# Fitting a nanobody to an Acinetobacter glycoside hydrolase

A tryptophan sits in a loop between a tyrosine and a leucine, the most distinctive residue of the site explored here. The target is a glycoside hydrolase family 19 catalytic domain-containing protein from Acinetobacter, and the binder is a 124-residue nanobody.

Target sequence: MALSKAGFDHVRDKLFKGKLKQTHVNNINAILLAVNKYKVTDLQQVAYILATAYHETNATMEPVREAYWLSEAWRKKNLRYWPWYGRGHVQLTWQVNYERADQKLRLGGKLIKNPDLAMQSTISAEILVLGSKEGWFTNKKLDDFINLQKTDYEGARRIINGTDKAKLVAGYAAIFEDALEK

Starting nanobody: QVQLVESGGGLVQPGGSLRLSCAASGFTSDNYIVAWFRQAPGKEREGVSWLEADNGDTTYVDSVKDRFTISRHNANNTVYLQMNMLKPEDTAIYYCAANDISSKESLRHPELYWGQGTQVTVSS

Structure prediction before any mutation:
Amino acid sequence: MALSKAGFDHVRDKLFKGKLKQTHVNNINAILLAVNKYKVTDLQQVAYILATAYHETNATMEPVREAYWLSEAWRKKNLRYWPWYGRGHVQLTWQVNYERADQKLRLGGKLIKNPDLAMQSTISAEILVLGSKEGWFTNKKLDDFINLQKTDYEGARRIINGTDKAKLVAGYAAIFEDALEK
Amino acid sequence: QVQLVESGGGLVQPGGSLRLSCAASGFTSDNYIVAWFRQAPGKEREGVSWLEADNGDTTYVDSVKDRFTISRHNANNTVYLQMNMLKPEDTAIYYCAANDISSKESLRHPELYWGQGTQVTVSS
């Protein structure tokens, strides 16, 4: 699974205000590499994964630290799940989810010893893709909403969150679907 | 509508001082943070100092600690960055930024408000 030049032109125009940075390209490709690694072959599932990253990274496609514009001291004081605060394309949060990601990606405890590894593009993309495929975050998974019988982009929001912004993310998914088909 | 306007930048010799101002308006509560960021040529924008509006708590990165002071003047709703003992490596565009911290959603999907930036140049 890869995005063609025409596919990149489509997302540039529709989602990146006509300007596509190298970091956008690199991170889209990192996610698609993880998609290929974990054999997510349904194009609509891949589109939803990309839409999730777009929304959760505030359109940068880069891994994001929760409250990234604030200091580490602020995060320690104010986030009760510190140091296990949101990181990456999917905003991996809580110690139990970091432990599950470490085990599932076979990182040997490295993610627990250094939670900032969830900010590395490869690891972050794998957490997003495999976690969405297997339902690590809410027990809901891609196949529950997007399969041969249905494409429920709005319902798929429950894979990582409640239903807030469900229509918005569904709209992003439709754009990524069109781009993947080019 | 939240608006931030910076001023006070300029050219200064090493060891000199500057005071940057950030006039803030449009916030509906004191539950926000005002921060100074800087961006040197060819580098990513980085946080320098933070002030919590409701309790006055301040935070600094190590490289400016004891040289820079962030403060707030409540009467005119202005945040200042007093920069002392300036070094050539402090040369950058300085940005005032702010965000509401009243909800967990704002921490994950922040609407950062940015000023236009003010140039600080420390030349030897």

Every structure and every effect on binding here is a computed judgment, not a measurement. Residues are numbered sequentially along each chain, not by an antibody scheme, and CDR1 to CDR3 are the nanobody's variable loops. Each step edits the working design, meaning the best so far, and is compared with it.

## CDR3 and the target's loops

Step 1. Would p.Asn99Gly, in CDR3, hurt how the nanobody sticks to the target?

Prediction: No, it should help a great deal. The starting design cannot be placed reliably on the target, whereas the variant settles with Gly99 just grazing the target's Trp69. Glycine has no side chain, so it may make room for that large ring or let CDR3 bend differently. The edit is carried forward.

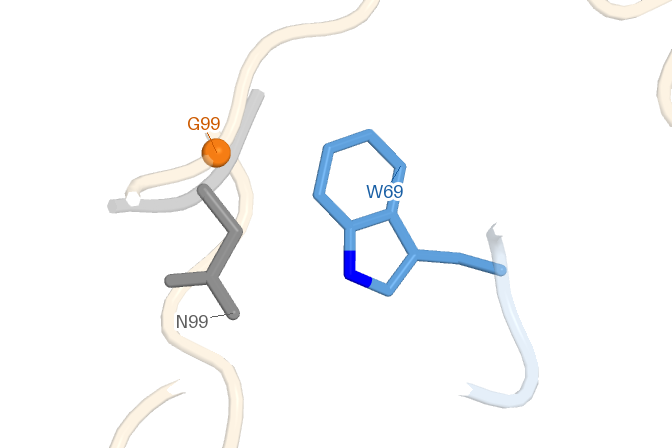
The p.Asn99Gly edit beside target Trp69, with the old side chain in gray, the new residue in orange and the target in blue. Here and below, any dashes link polar atoms that lie close in one sampled model; the description keeps to bonds found in a majority of the models.

Step 2. Does the p.Leu112Ile variant still hold onto the target as well as before?

Prediction: Yes, and even better. Leu112 of CDR3 rests against the target's Trp69, while isoleucine meets both Trp69 and Tyr68. The binder's Arg108 also gains a hydrogen bond to target Tyr81. Moving the side chain's branch point probably improves the fit to the aromatic pair without adding bulk. This edit joins the working design.

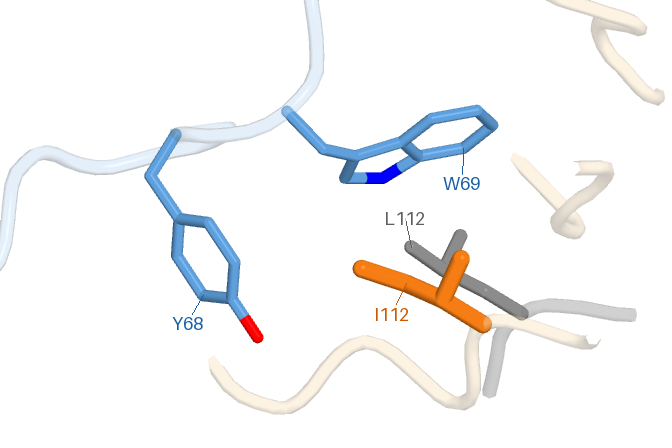
The p.Leu112Ile edit with target Tyr68 and Trp69.

Step 3. You need a binder at least as good as the working design. Does p.Arg108Ala clear that bar?

Prediction: No, it falls short. The binder's Arg108 lies against target Glu66 and forms a salt bridge with it, hydrogen bonds to Tyr81 and Thr93, and bonds through its backbone to Asn58. Alanine only brushes the target's Glu56 and Gln91. A new hydrogen bond from binder Glu52 to target Trp74 apparently cannot replace that polar network.

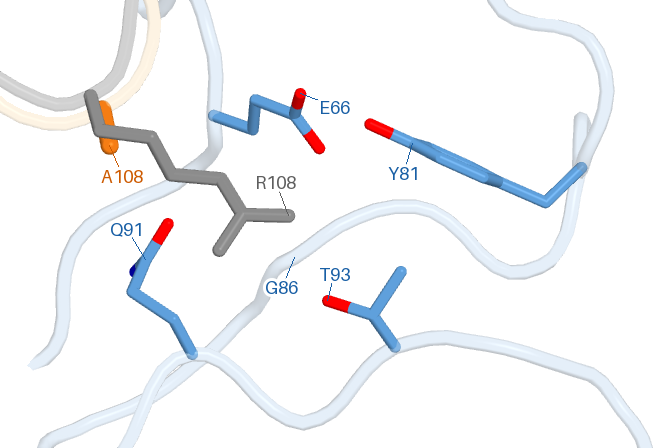
The p.Arg108Ala edit among target Glu66, Tyr81, Gln91 and Thr93.

## Around CDR1 and CDR3

Step 4. Would p.Ile33Tyr be preferred over the working design for engaging the target?

Prediction: No, the working design should bind far better. Ile33 of CDR1 nestles against the target's Trp69, Leu70 and Trp74. Tyrosine meets the same residues, and binder Ile101 gains contact with Trp69, so the contacts alone do not explain the loss. A larger ring with a polar tip may fit this hydrophobic patch poorly.

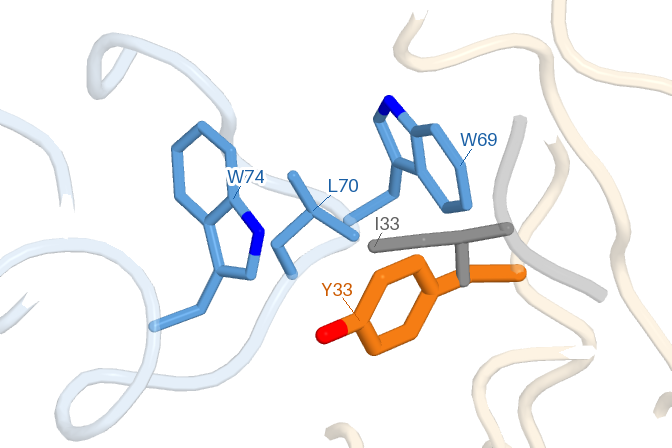
The p.Ile33Tyr edit with target Trp69, Leu70 and Trp74.

Step 5. Would p.Lys104Tyr make a stronger or a weaker candidate?

Prediction: Neither; it seems equivalent. Lys104 of CDR3 only skims the target's Tyr81, and tyrosine does likewise. An aromatic ring presumably adds little with so slight a contact. The working design keeps its lysine.

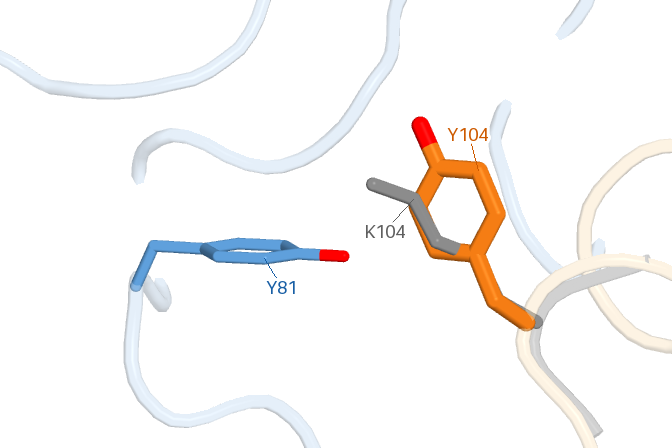
The p.Lys104Tyr edit near target Tyr81.

Step 6. Does p.Ile33Val + p.Lys104Val do anything to binding at all?

Prediction: Not really, the pair looks neutral. Shortening binder residue 33 to valine preserves contact with target Trp69 and Leu70 but gives up Trp74. Binder Val104 loses the faint touch on target Tyr81. Neither lost contact seems essential, and the pair is not adopted.

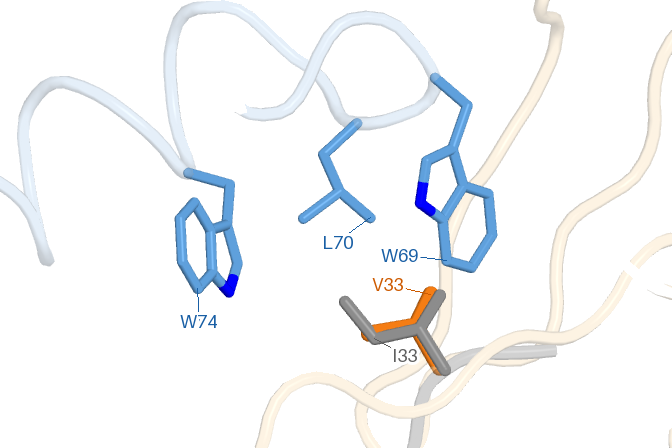
The p.Ile33Val edit with target Trp69, Leu70 and Trp74.

Step 7. Would p.Asn31Leu hurt the nanobody's grip?

Prediction: No, it likely has no real effect. Asn31 of CDR1 has no lasting contact with the target, while Leu31 makes a backbone hydrogen bond to target Asn139. The nanobody also sits differently in this model, so the bond says little about leucine's side chain. The edit is set aside.

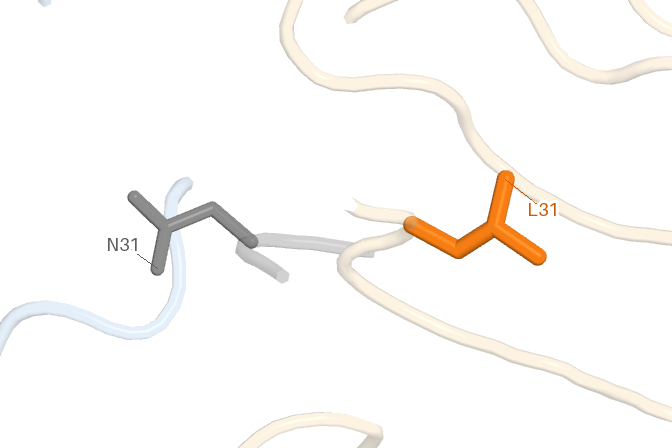
The p.Asn31Leu edit, with the old binder laid onto the new pose and no target residue near enough to draw.

Step 8. Does the p.Lys104Val + p.Glu111Lys variant hold on as well as the working design?

Prediction: Yes, about as well. Binder residue 104 again loses its glancing contact with target Tyr81, and binder residue 111 has no consistent partner with either charge. Both CDR3 positions appear peripheral, which would explain why even a charge reversal is tolerated. Neither edit is kept.

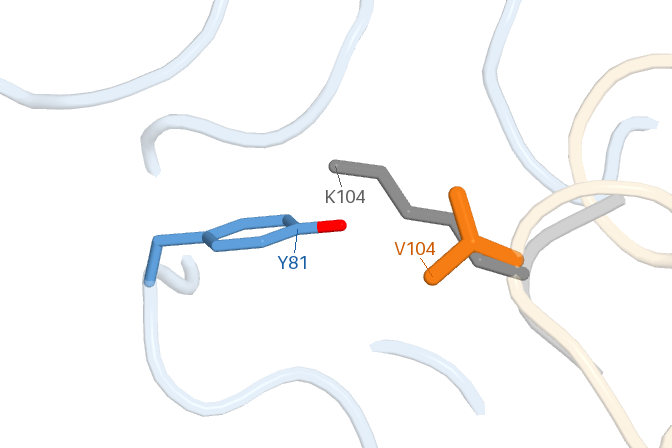
The p.Lys104Val edit near target Tyr81.

Step 9. Does p.Leu107Ile meet the standard set by the working design?

Prediction: Yes, it roughly matches it. Leu107 of CDR3 leans on the target's Trp74 and shares a backbone-to-backbone hydrogen bond with Ala67. Isoleucine keeps the packing but loses that bond, and binder His109 loses its hydrogen bond to the backbone of target His55. Hydrophobic contact may matter more here than either bond. Leucine stays.

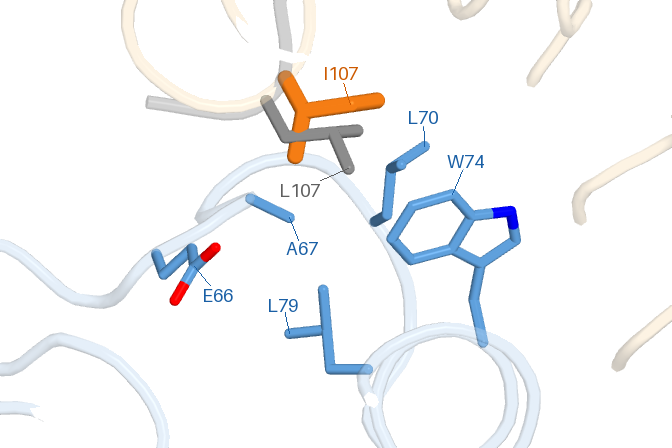
The p.Leu107Ile edit with target Ala67, Leu70, Trp74 and Leu79.

## CDR2 and CDR3 along the target's loops and helix

Step 10. Would p.Trp50Phe be preferred over the working design?

Prediction: No, the working design is expected to bind far better. Trp50 of CDR2 lies against target Leu70 and Ser71 and hydrogen bonds to the backbone of Trp69. Phenylalanine keeps the packing but has no ring NH to donate that bond. This is a likely cause of the drop, which comes despite a new hydrogen bond between binder Glu52 and target Trp74.

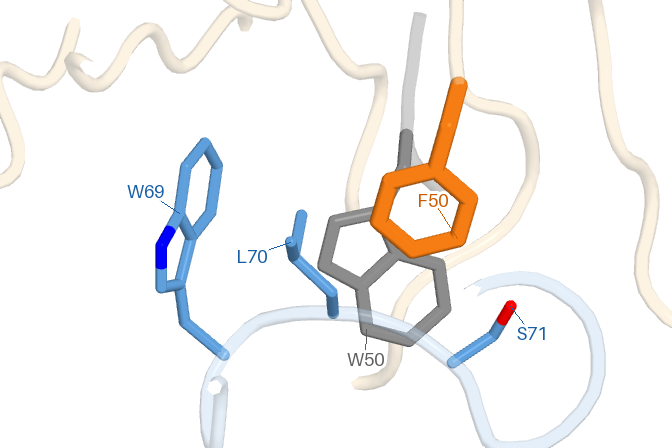
The p.Trp50Phe edit with target Trp69, Leu70 and Ser71.

Step 11. Is p.Arg108Pro a stronger or a weaker candidate for binding?

Prediction: Weaker, it seems. Proline gives up the salt bridge and hydrogen bonds of the binder's arginine and merely grazes target Val64, Ala67, Tyr68 and Gln91. Next door, binder His109 gains a hydrogen bond to the backbone of target Glu56 but stops packing against His55. As with alanine, the missing polar network probably accounts for the loss.

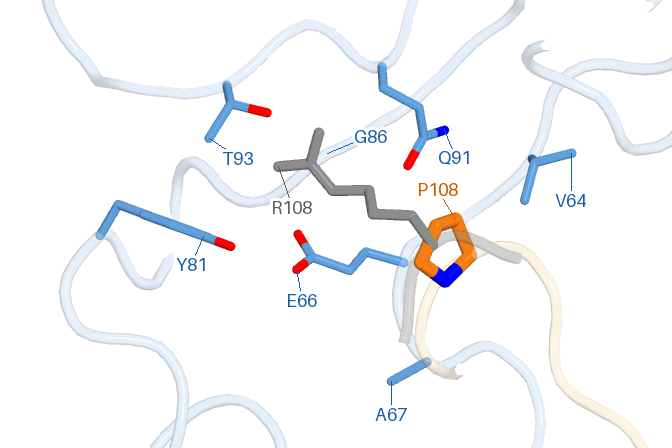
The p.Arg108Pro edit among target Val64, Glu66, Ala67, Tyr81, Gln91 and Thr93.

Step 12. Does p.Glu52Thr + p.Thr58Ala affect binding at all?

Prediction: Yes, it weakens it greatly. In CDR2, Glu52 presses against the target's Trp74, which the shorter threonine hardly reaches, while residue 58 has no stable target contact before or after. Binder Arg108 also loses its hydrogen bond to target Tyr81. The contacts suggest a role for position 52, but neither edit is tested alone, so the loss belongs to the pair.

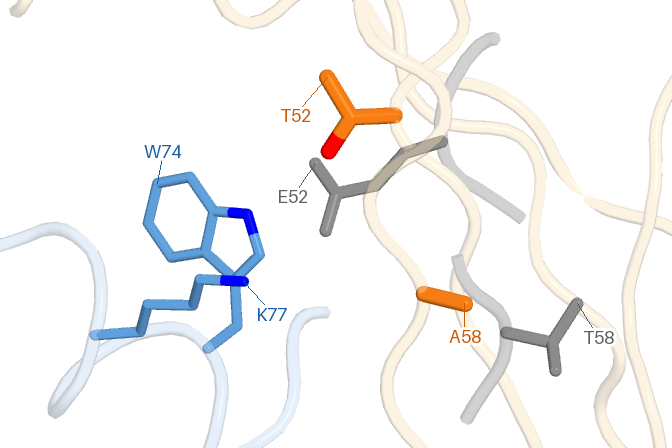
The p.Glu52Thr + p.Thr58Ala edits with target Trp74 and Lys77.

Step 13. Would p.Leu107Lys hurt how the binder sticks?

Prediction: Yes, it is expected to hurt. Lysine retains leucine's backbone bond with target Ala67 and its contact with Trp74, and it also reaches Leu79. Since isoleucine is tolerated here, the likely cost is placing a charge among hydrophobic side chains. Touching more of the target need not improve a design.

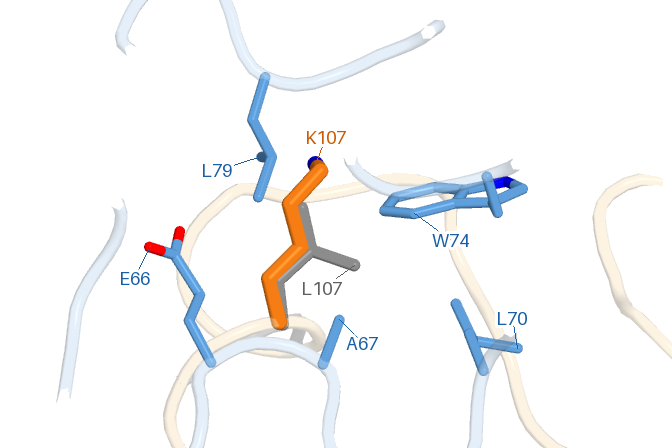
The p.Leu107Lys edit with target Ala67, Leu70, Trp74 and Leu79.

Step 14. Does the p.Asp57Lys variant hold onto the target as well as before?

Prediction: No, it holds on less well. Asp57 of CDR2 forms a salt bridge with Lys77 on a target helix, and the edit puts two positive charges close together instead. Trading attraction for repulsion plausibly outweighs a new contact between binder Ala35 and target Trp69.

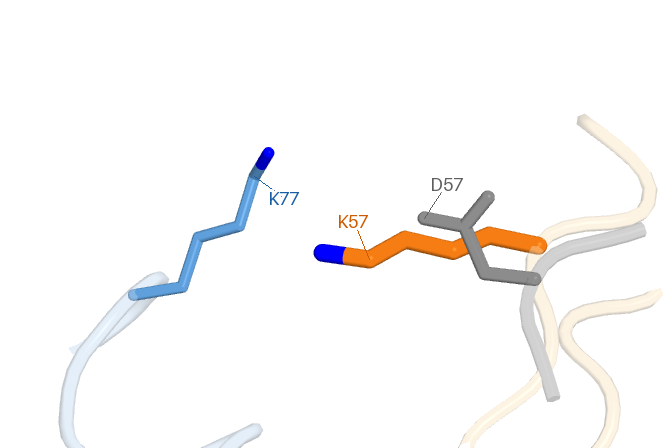
The p.Asp57Lys edit beside target Lys77.

## The target's aromatic side chains

Step 15. The bar is still the working design from step 2. Does p.Ile112Phe clear it?

Prediction: No, it falls far short. The binder's Ile112 fits against target Tyr68 and Trp69, but with phenylalanine the nanobody has no dependable placement, leaving no new contacts to inspect. Together with isoleucine's advantage over leucine, this suggests a space that is selective about shape and too tight for a ring.

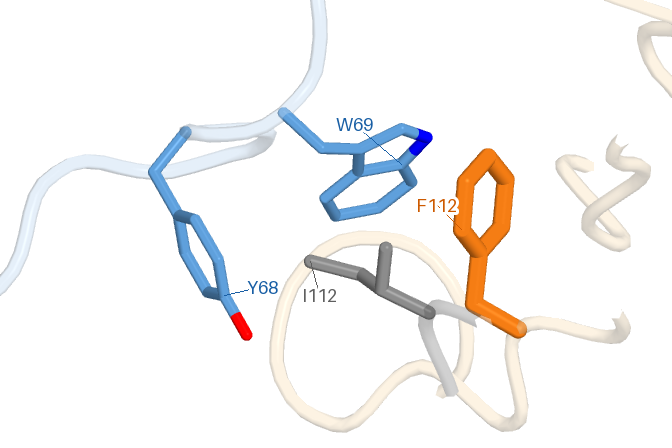
The p.Ile112Phe edit with target Tyr68 and Trp69.

Step 16. Would p.Ile33Val + p.Ile101Val be preferred over the working design?

Prediction: Yes, it should bind better. Binder Val33 keeps target Trp69 and Leu70 but releases Trp74, while residue 101 of CDR3 contacts Trp74 before and after. Binder His109 loses its hydrogen bond to the backbone of target His55. These contacts do not explain the gain, though two smaller side chains may ease crowding around Trp74. Val33 also appears in the neutral pair of step 6, but neither edit is tested alone. Both enter the working design.

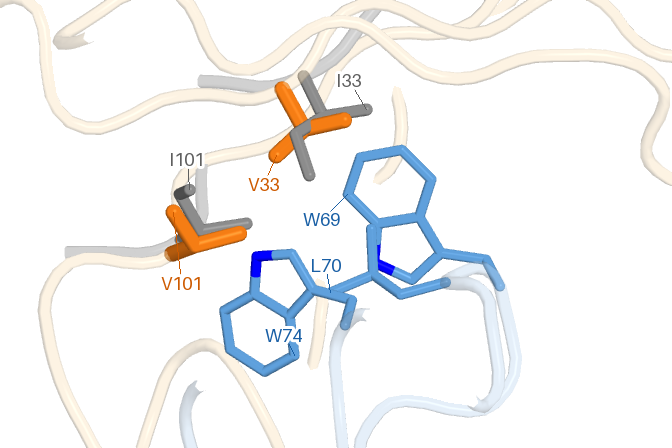
The p.Ile33Val + p.Ile101Val edits with target Trp69, Leu70 and Trp74.

Step 17. With those valines in place, would p.Leu107Lys make a stronger or a weaker candidate?

Prediction: Weaker, it seems. Lysine keeps the backbone bond with target Ala67 and the contact with Trp74, but trades leucine's packing against Ala67 for Leu79. Binder Arg108 loses its backbone hydrogen bond to target Asn58. A loss in both backgrounds supports the idea that this hydrophobic spot disfavors a positive charge. Leucine stays.

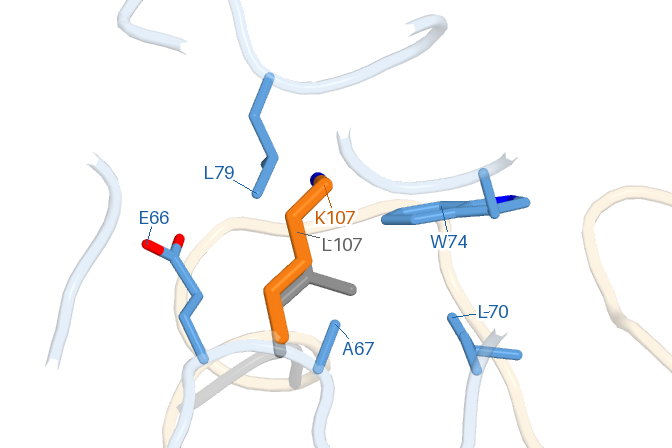
The p.Leu107Lys edit among target Glu66, Ala67, Leu70, Trp74 and Leu79.

## The whole interface

The best design overall comes from step 16 and carries p.Ile33Val + p.Asn99Gly + p.Ile101Val + p.Leu112Ile. It is predicted to bind far better than the starting nanobody, with a confidently modelled interface.

Final sequence: QVQLVESGGGLVQPGGSLRLSCAASGFTSDNYVVAWFRQAPGKEREGVSWLEADNGDTTYVDSVKDRFTISRHNANNTVYLQMNMLKPEDTAIYYCAAGDVSSKESLRHPEIYWGQGTQVTVSS

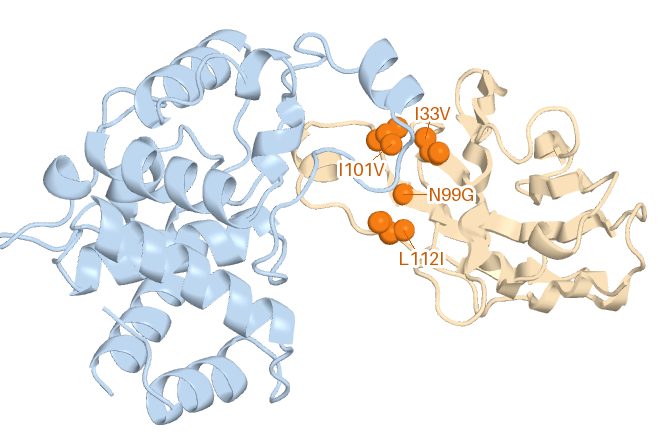
The whole final complex, with the target pale blue, the binder pale orange and side chains that differ from the start as orange spheres.

The predictions favor compact hydrophobic side chains around the target's Tyr68, Trp69, Leu70 and Trp74. On the binder, that means isoleucine at 112, valines together at 33 and 101, and leucine or isoleucine at 107, along with glycine at 99. Binder Phe37 and Pro110 also line this patch, though neither is tested.

Around that core, they favor specific polar partners: binder Trp50 for the backbone of target Trp69, binder Arg108 for target Glu66, Tyr81 and Thr93, and binder Asp57 for target Lys77. The binder's Glu52, edited only alongside Thr58, also pairs with Lys77 and rests on Trp74 in the final model.

Binder positions 31, 104 and 111 appear tolerant of the edits tried. The predictions disfavor aromatic rings at 33 or 112, lysine at 57 or 107, phenylalanine at 50, alanine or proline at 108, and threonine at 52 combined with alanine at 58.